# Tuning a minibinder against GDP-mannose pyrophosphatase

The target was a bacterial GDP-mannose pyrophosphatase: MGDGKPDTLEERMLDSEQVYRGVLLDVRRDRVSLPDGTESVREYIRHPGAVVVIALHDDGRIVFERQYRYPLQRVFLELPAGKIDVGEDVELCARRELREETGFEAREWGYVGVFHPCIGYSDERIEVFVARGLEQVGSALDEGEFLEVFTMSADELDAAVRDGHITDGKTLSALYLARDHLG

The starting design was a 90-residue minibinder: MARYRIVKAEVAEVDKDGELVNVRKLEDEGKVAVAELVNGAYLARLEETGEVIANANQLKKDGSLRDRRLRKDKETGKWMMVRFVFKRID

The two are predicted to dock like this:
């Protein structure tokens, strides 16, 4: 009788240890069994999940933000995005983040999908939304704010991506997933 | 339609690190614009010419409007941030 070798790529957790818990990071180290029965170590960052919003004006301009990213010590061009609060509905999170960061509410919301930006070392997921029918309902940010809202046309966005002017992974991924929603 | 003073009208180059450099004032600074809410955004026109100059994408608590747009200058290939700030005067 032939012995069945594992027909799966699954790794199984043998034990797990929290090795760091800071203001931002929640880092774990697991011993795991590999499909061939050998053991290995997996280090990863647990993440609460996030949303990203592609907000479109009626004329097709897309809402973006300039934000300083300390680990890379430069300003990035990004879509509005934010972390999901404990127990928060994902669409409610997207509505909240858009309003808080940009001052916009939107009449129409569409769910696009999810992507995983860091599968080699984190369980982070990012849920993608498209928002239309934007209405300015008031300022969320004042002078001395730490992000700046701006817009680009679709043609200029395509050029900015081609020129490497946008290098933020979540922004590029969201734009690709939503490409058929942008017409 | 509400009237606004254009208190900032600038164009700046966006460098490879994302910073705004080589800031230049535009002739629009100091002029008066009229703006109205159209389809959820504030469409601003120069009062003297009627020319549309902005589709303001941010309203602040003090009632001021801001418009920022990123565009590629077709002659130089440089990426430019165009920035307007409007302060209400009526």
């Amino acid at each position: 009788m032939g012995d069945g070798k594992p027909d799966t790529l699954e790794e199984r957790m043998l034990d797990s240890e929290q090795v760091y818990r800071g203001v931002l990071l929640d880092v774990r180290r697991d011993r795991v069994s590999l499909p061939d029965g050998t053991e290995s170590v997996r280090e990863y960052i647990r993440h609460p999940g996030a949303v990203v919003v592609i907000a479109l004006h009626d004329d097709g301009r897309i809402v973006f933000e300039r934000q300083y990213r300390y680990p890379l010590q430069r300003v990035f061009l990004e879509l509005p995005a934010g972390k999901i609060d404990v127990g928060e509905d994902v669409e409610l999170c997207a509505r909240r983040e858009l309003r808080e960061e940009t001052g916009f509410e939107a009449r129409e919301w569409g769910y696009v999908g999810v992507f995983h930006p860091c599968i080699g070392y984190s369980d982070e997921r990012i849920e993608v939304f498209v928002a239309r029918g934007l209405e300015q309902v008031g300022s969320a940010l004042d002078e001395g704010e730490f992000l700046e809202v701006f817009t680009m046309s679709a043609d200029e966005l395509d050029a900015a991506v081609r020129d490497g002017h946008i290098t933020d992974g979540k922004t590029l991924s969201a734009l690709y997933l939503a490409r058929d929603h942008l017409g | 339609m509400a009237r606004y003073r254009i208190v900032k009208a600038e164009v700046a180059e966006v460098d490879k690190d994302g910073e705004l450099v080589n800031v230049r004032k535009l002739e629009d600074e100091g002029k008066v614009a009229v703006a109205e809410l159209v389809n959820g955004a504030y469409l601003a026109r120069l009062e003297e010419t009627g020319e549309v100059i902005a589709n303001a994408n941010q309203l602040k608590k003090d009632g001021s409007l801001r418009d920022r747009r990123l565009r590629k200058d077709k002659e130089t290939g440089k990426w430019m941030m165009v920035r307007f700030v409007f302060k209400r005067i009526d």

The site on the target combined strands, loops and helices. Its strands offered hydrophobic side chains, including Phe104, Val149, Phe150 and Met152, alongside the polar His57, Arg61, Glu135 and Gln136. Acidic loops held Asp58 and Asp59 in one place and Asp142, Glu143 and Glu145 in another, while a helical stretch from Glu156 to Asp163 led toward His165.

All the structures and binding effects described here were predicted by computation, and none was measured. Each round compared a variant with the best design so far, called the reference, and every change was made in the binder. The first reference was the starting design, which could not be placed on the target with confidence.

## Round 1: G18Y

G18Y, in the binder's second strand, had a negative predicted effect. Tyrosine adds a bulky ring and removes some of glycine's backbone freedom, but neither design had a reliable pose, so no contact could explain the result. Gly18 stayed.

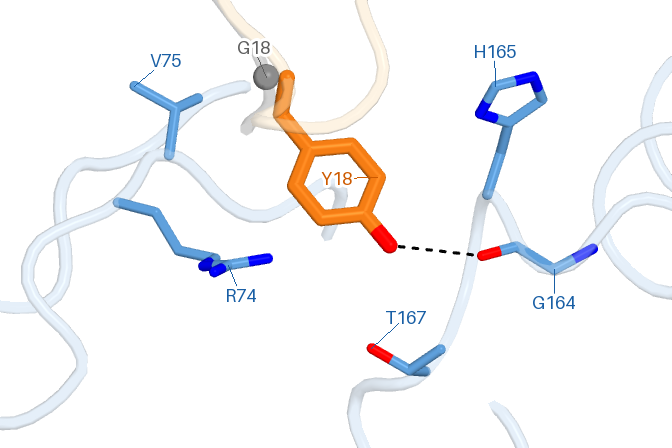
G18Y near target Arg74, Val75 and His165, with the old residue in gray, the new one in orange and the target's residues in blue. Only one of the repeated predictions is pictured each time, with dashes for its possible hydrogen bonds; the discussion ignores those that don't recur across predictions.

## Round 2: N39D/K61V

The predicted effect of N39D/K61V was also negative. These loop changes added an acid and removed a base, shifting the binder's charge in a direction that might suit an acidic site poorly. The binding position remained uncertain, however, and neither change could be blamed individually.

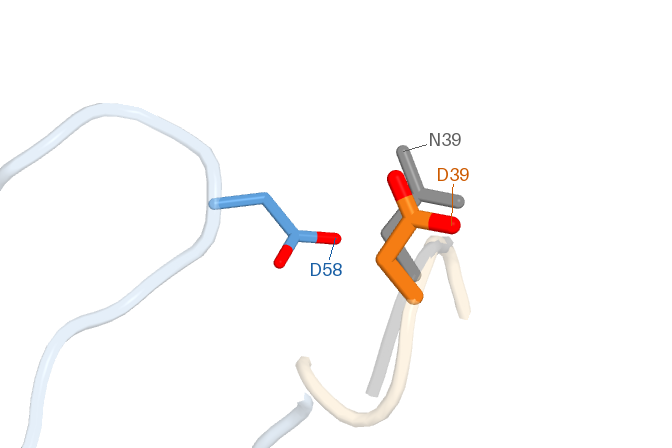
N39D beside target Asp58.

## Round 3: R69M

With R69M, in the sixth strand, the predicted effect was positive. The binder now took up a definite position, with its Met69 resting against target Arg61. An arginine there would presumably have brought two positive charges together, whereas methionine offers a long, neutral side chain that can lie along the target's arginine. This variant became the reference.

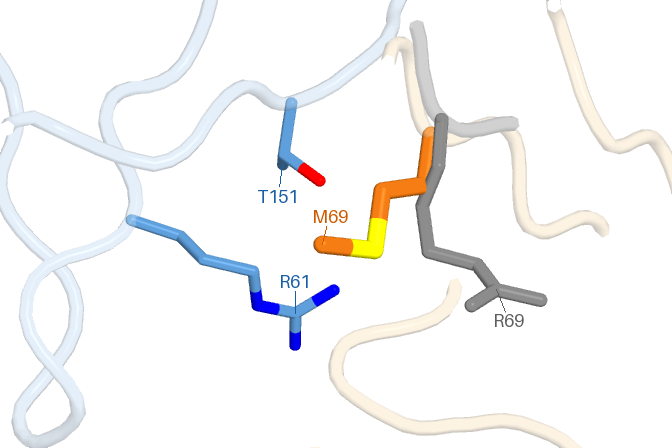
R69M with target Arg61 and Thr151.

## Round 4: N39V/Q58R

N39V/Q58R produced a negative predicted effect. In the reference, binder Asn39 grazed target Asp58 and Leu134 from a loop, and binder Gln58, in the fifth strand, lay against target Val149. The variant could no longer be docked reliably. Either the loss of a polar loop residue or the longer, charged side chain at 58 could have been responsible.

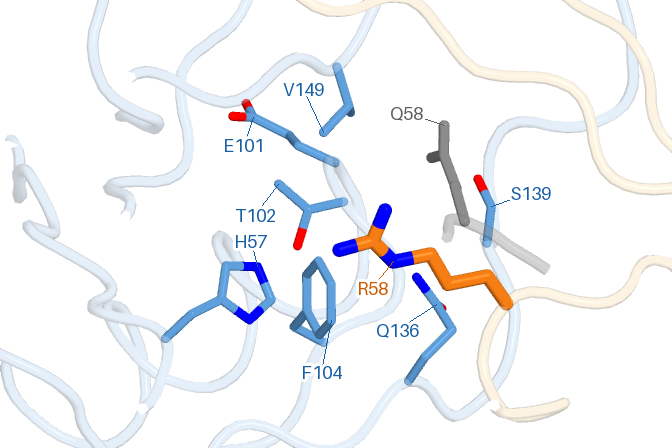
Q58R, with the variant laid onto the earlier design's pose, among target residues including Thr102, Phe104 and Val149.

## Round 5: R68H

R68H was roughly neutral in its predicted effect. Binder Arg68, in the sixth strand, had contacted target Glu148 and Phe150 and hydrogen-bonded to the backbone of Val149. Histidine gave up the Glu148 and Val149 interactions but kept the Phe150 contact and the hydrogen bonds from its own backbone to target Thr151. Those surviving interactions may have been the ones that mattered most. The reference kept its arginine.

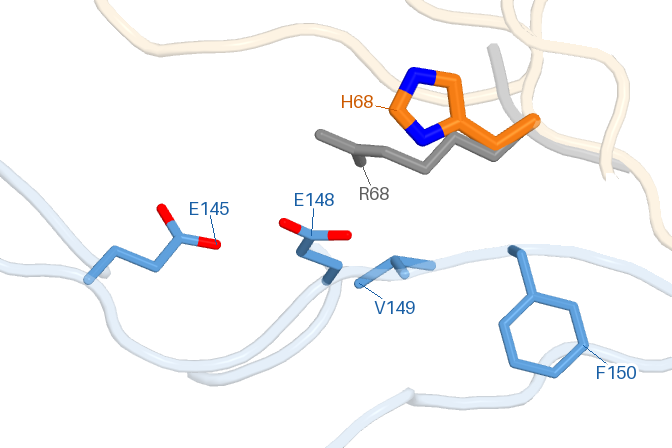
R68H alongside target Glu148, Val149 and Phe150.

## Round 6: A41T

For A41T, in the fourth strand, the predicted effect was positive. Binder Ala41 had made no consistent contact with the target, while threonine reached target His57. Its slightly larger, branched side chain probably filled space that alanine left open. A salt bridge between binder Lys60 and target Glu145 disappeared, but the variant still came out ahead, and A41T joined R69M in the reference.

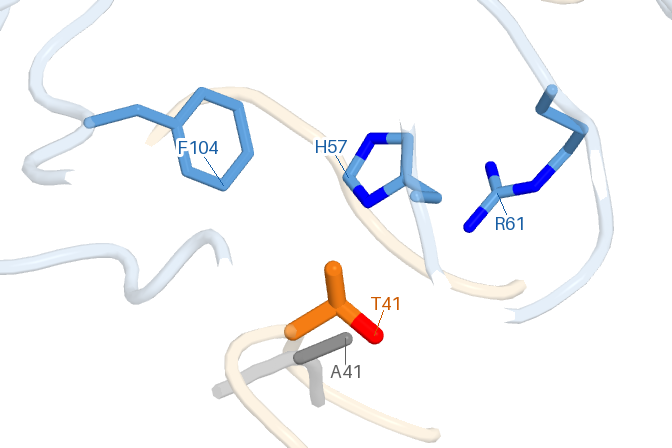
A41T near target His57, Arg61 and Phe104.

## Round 7: G40Y

G40Y had a strongly negative predicted effect. Binder Gly40 sat in a loop that skimmed target Phe104, Leu134, Glu135 and Gln136, and with tyrosine there the binder lost its well-defined placement. Glycine lets a backbone turn tightly and approach another surface closely, so a large ring may have crowded the target or distorted the loop.

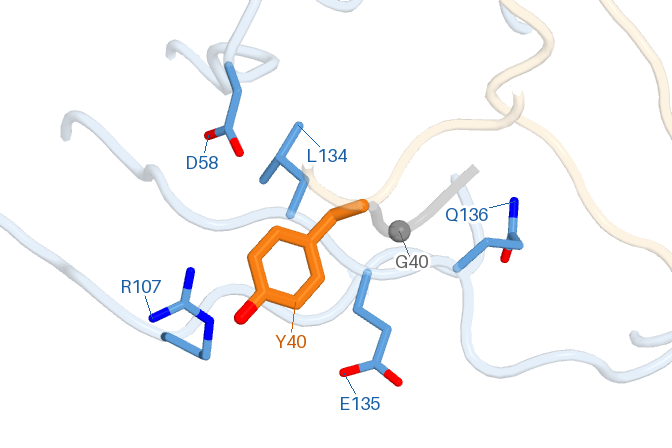
G40Y with target residues including Asp58, Leu134, Glu135 and Gln136.

## Round 8: L59F

The predicted effect of L59F, in the fifth strand, was large and negative. Leucine and phenylalanine both leaned on target Gln136, so the contacts did not account for the drop. A rigid, flat ring may simply have fitted less well than leucine's branched tip, even though both are hydrophobic.

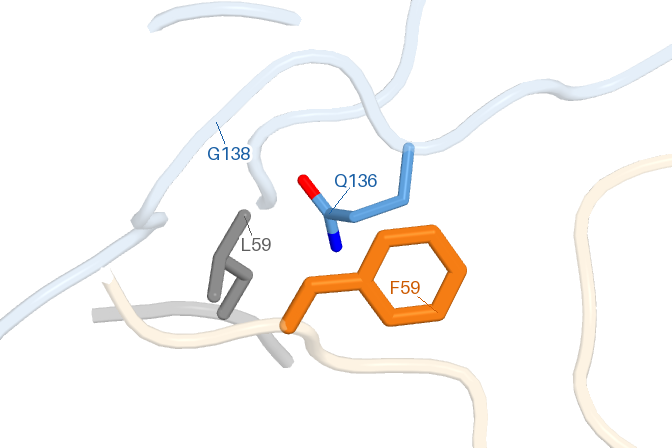
L59F beside target Gln136 and Gly138.

## Round 9: W79I

W79I, in the seventh strand, brought a sharply negative predicted effect. Binder Trp79 had spread across target Glu156, Ala159, Ala160 and His165 and hydrogen-bonded to Asp163. Isoleucine retained only Ala159 and His165. Alanines on a helix leave a shallow surface that a broad indole ring can cover, and isoleucine has neither that breadth nor a side-chain hydrogen-bond donor, which likely explains the loss.

Binder Lys72 also lost its salt bridge to target Asp163. A new backbone hydrogen bond from binder Val14 to target His165 and a salt bridge from binder Arg71 to target Glu156 did not make up the difference.

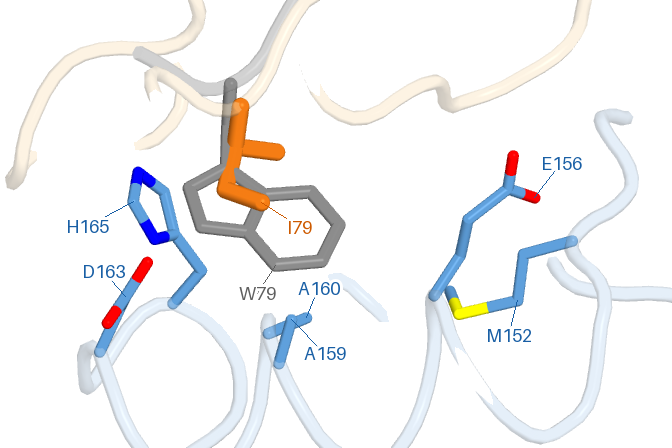
W79I with target residues including Glu156, Ala159, Ala160, Asp163 and His165.

## Round 10: V14A

Trimming a first-strand side chain with V14A gave a negative predicted effect. Binder Val14 had nestled against target His165, which alanine could scarcely reach. The lost packing was a plausible cause, and alanine's weaker preference for strands may have added to it.

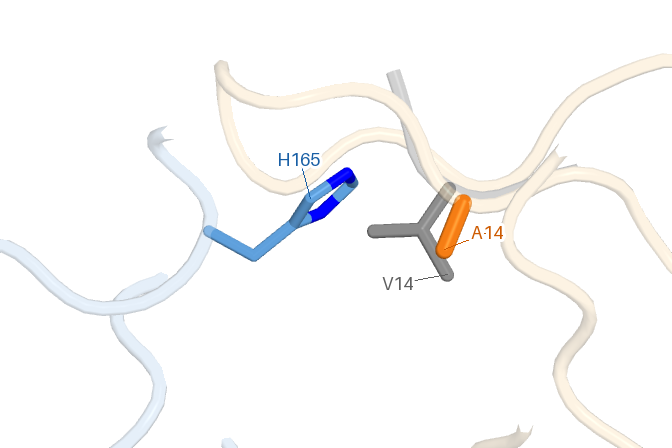
V14A next to target His165.

## Round 11: T41H

T41H was strongly negative in its predicted effect. Like the threonine it replaced, the binder's histidine sat against target His57, and it even added a hydrogen bond to that residue, so the contacts alone did not explain the result. Since threonine outperformed both alanine and histidine, the position seemed to suit a modest, branched side chain.

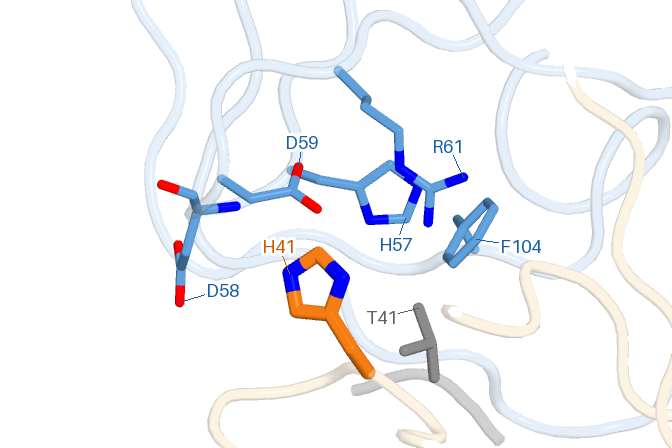
T41H among target His57, Asp58, Asp59, Arg61 and Phe104.

## Round 12: K61I

A large negative predicted effect followed K61I. Binder Lys61, in a loop, had only brushed target Ser139. Isoleucine formed a main-chain hydrogen bond with that serine, and binder Arg83 gained a salt bridge to target Glu148, gains that left the decline unexplained. One possibility is that lysine suited the nearby acidic target loop better than a hydrophobic residue did. That would agree with round 2, although K61V was not tested alone.

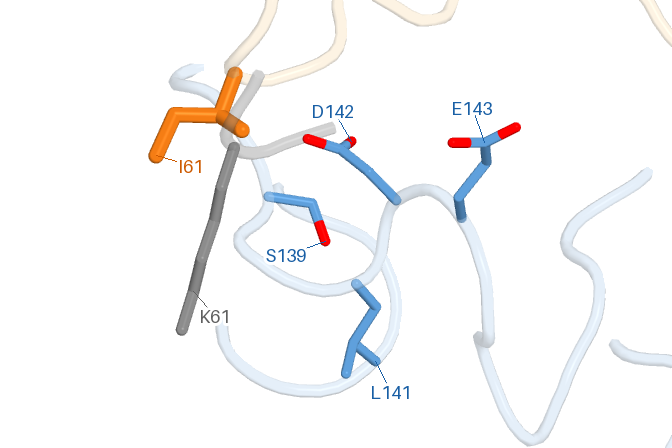
K61I near target Ser139, Leu141, Asp142 and Glu143.

## Round 13: G40E/K72N

Together, G40E/K72N had a strongly negative predicted effect. Binder position 40 exchanged glycine's light contacts with target Phe104 and Leu134 through Gln136 for a glancing approach to Asp59, another acid. In the sixth strand, the salt bridge from binder Lys72 to target Asp163 gave way to asparagine's faint contacts with Glu156 and Asp163.

The surrounding interface shifted too. Binder Asn55 left target Arg61, and binder Asn57 lost its hold on target Phe104 and Gln136, while binder Gln58, Leu59 and Arg71 picked up target Ala140, Ser139 and Glu156, respectively. The result fitted a need for glycine at 40, as round 7 had suggested, but the broken salt bridge could also have contributed.

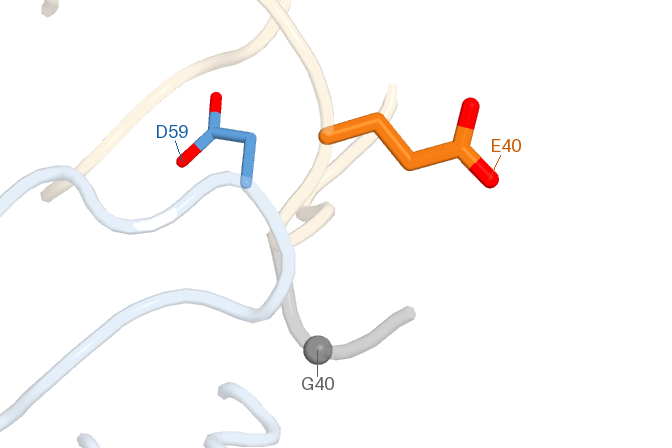
G40E beside target Asp59, with the old binder laid onto the new pose.

## Round 14: L37K/N55D

The predicted effect of L37K/N55D was large and positive. In the third strand, binder Leu37 had lacked any lasting target contact. Lysine lay along target Glu135, formed a salt bridge with it and hydrogen-bonded to the backbone of Gln136. In the fifth strand, binder Asn55 had already touched target Arg61, and the similarly shaped aspartate kept that contact while adding a salt bridge.

There were apparent costs: binder Asp55 sat near the like charge of target Asp59, and binder Met81 parted from target Arg66. The new charge pairs probably outweighed them, although the credit could not be divided between the changes. Both entered the reference, alongside A41T and R69M.

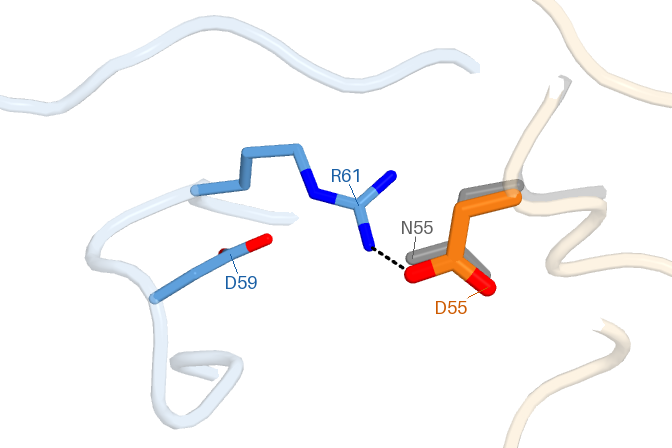
N55D with target Asp59 and Arg61.

## Round 15: Q58V

Q58V had a negative predicted effect. In the new reference, binder Gln58 both contacted target Val149 and hydrogen-bonded to the backbone of target Thr102. Valine preserved the packing but had no polar group for the hydrogen bond, a likely source of the loss. The return of binder Met81 to target Arg66 did not compensate.

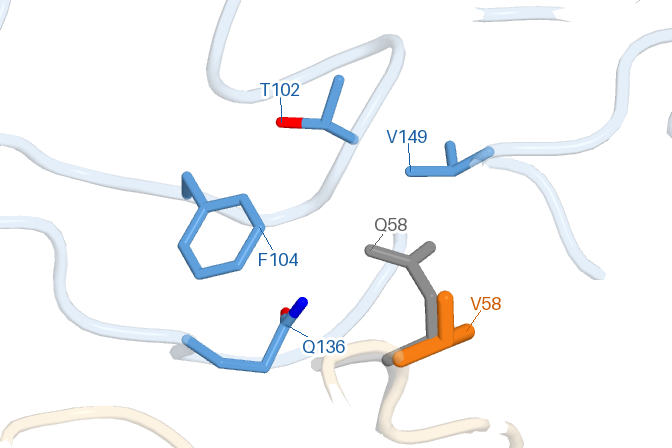
Q58V near target Thr102, Phe104, Gln136 and Val149.

## Round 16: D15T/L70W

For D15T/L70W, the predicted effect was heavily negative. Binder position 15, in the first strand, stayed in marginal contact with target His165. Binder Leu70, in the sixth, had fitted against target Phe150 and Met152 while its backbone paired with that of Thr151. Tryptophan extended the packing to target Leu77 and His165 but lost that backbone hydrogen bond.

Binder Val14 also lost its packing against target His165, and the backbones of binder Lys16 and Asp17 lost their hydrogen bonds to target Arg74 and Val75. The larger ring may have wedged the surfaces apart, though D15T lay among the affected binder residues and could have disturbed them itself.

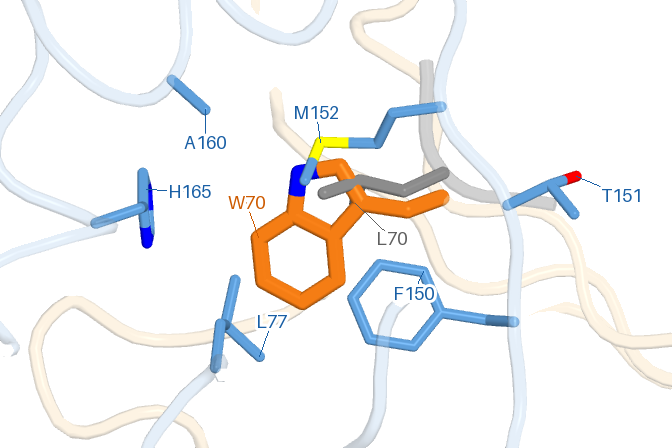
L70W among target residues including Leu77, Phe150, Thr151, Met152 and His165.

## Round 17: Q58R

Tried without its round 4 partner, Q58R gave a negative predicted effect. Arginine kept the hydrogen bond to the backbone of target Thr102, but packed against that threonine in place of Val149. The backbone hydrogen bond from binder Lys16 to target Arg74 also vanished. Valine and arginine had each preserved only part of glutamine's role, suggesting that the position needed both the hydrogen bond and the Val149 contact.

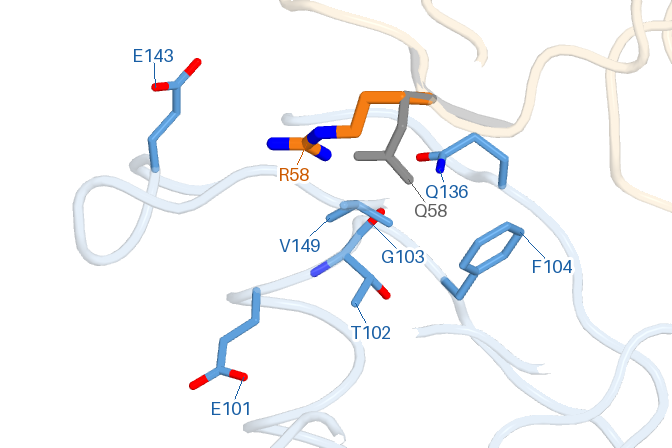
Q58R with target residues including Glu101, Thr102, Phe104 and Val149.

## Round 18: D67K

The charge reversal D67K, in the sixth strand, had a strongly negative predicted effect. Binder Asp67 had been just within reach of target Arg61, and lysine put a positive charge close to that arginine. Repulsion was a reasonable explanation, in keeping with round 3. Binder Asp55 and Val14 also stopped packing against target Arg61 and His165, respectively, and binder Lys72 lost a backbone hydrogen bond to target Glu156, although binder Met81 regained target Arg66. Asp67 stayed.

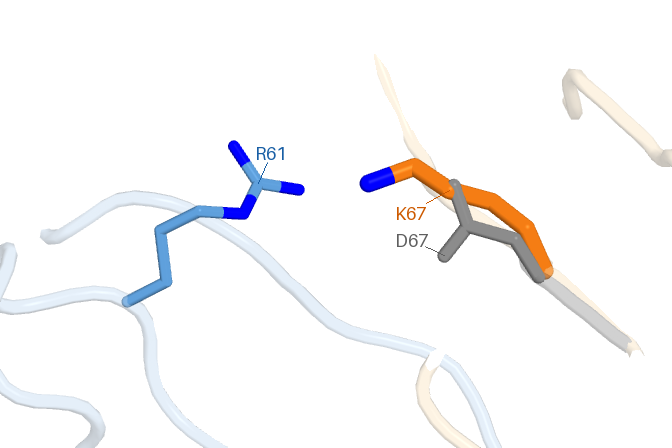
D67K beside target Arg61.

## The best design

The round 14 variant ranked highest in the series, far above the start in the predictions, and its interface was modelled with confidence. It carried L37K/A41T/N55D/R69M.

Its sequence was: MARYRIVKAEVAEVDKDGELVNVRKLEDEGKVAVAEKVNGTYLARLEETGEVIADANQLKKDGSLRDRMLRKDKETGKWMMVRFVFKRID

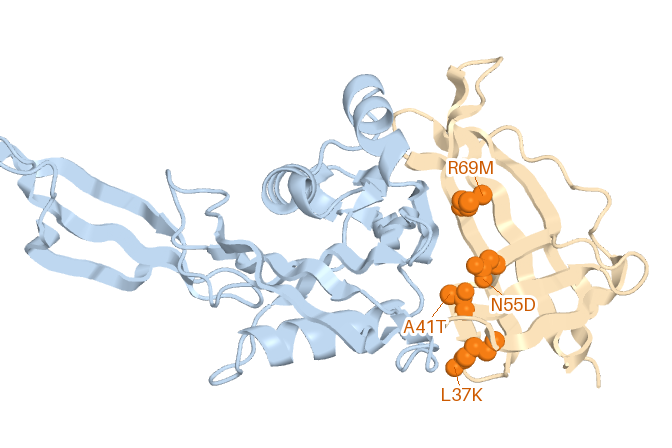
The whole final complex, with the target in pale blue, the binder in pale orange and the side chains that differ from the start as orange spheres.

## What this target wants from a binder

The predictions favored matching charge locally. Although the site had many acids, target Arg61 was best surrounded by neutral or acidic binder residues: Met69, Asp55 and Asp67. The binder's lysines belonged opposite the acids, with Lys37, Lys60, Lys61 and Lys72 forming salt bridges to target Glu135, Glu145, Glu143 and Asp163, respectively, in the final model.

For packing, they favored side chains sized to each surface: a broad tryptophan at binder position 79 over the target helix, valine at 14 against target His165, and leucine at 59 and probably at 70. Position 41 suited a compact threonine, which rested on target Phe104 in the final model, and position 58 suited a glutamine that could reach both target Thr102 and Val149. Backbone pairing also ran through the interface, joining binder Asp17 to target Val75, binder Gly40 to target Gln136, binder Leu59 to target Ser139, and binder Arg68 and Leu70 to target Thr151. Histidine was tolerated at 68, where that pairing survived.

The predictions argued against positive charge near target Arg61, smaller side chains at binder positions 14 and 79, a hydrophobic residue at 61, and bulky rings at 40, 41, 59 and possibly 70. Extra contacts alone were a poor guide, since several variants gained them and still had much worse predicted binding.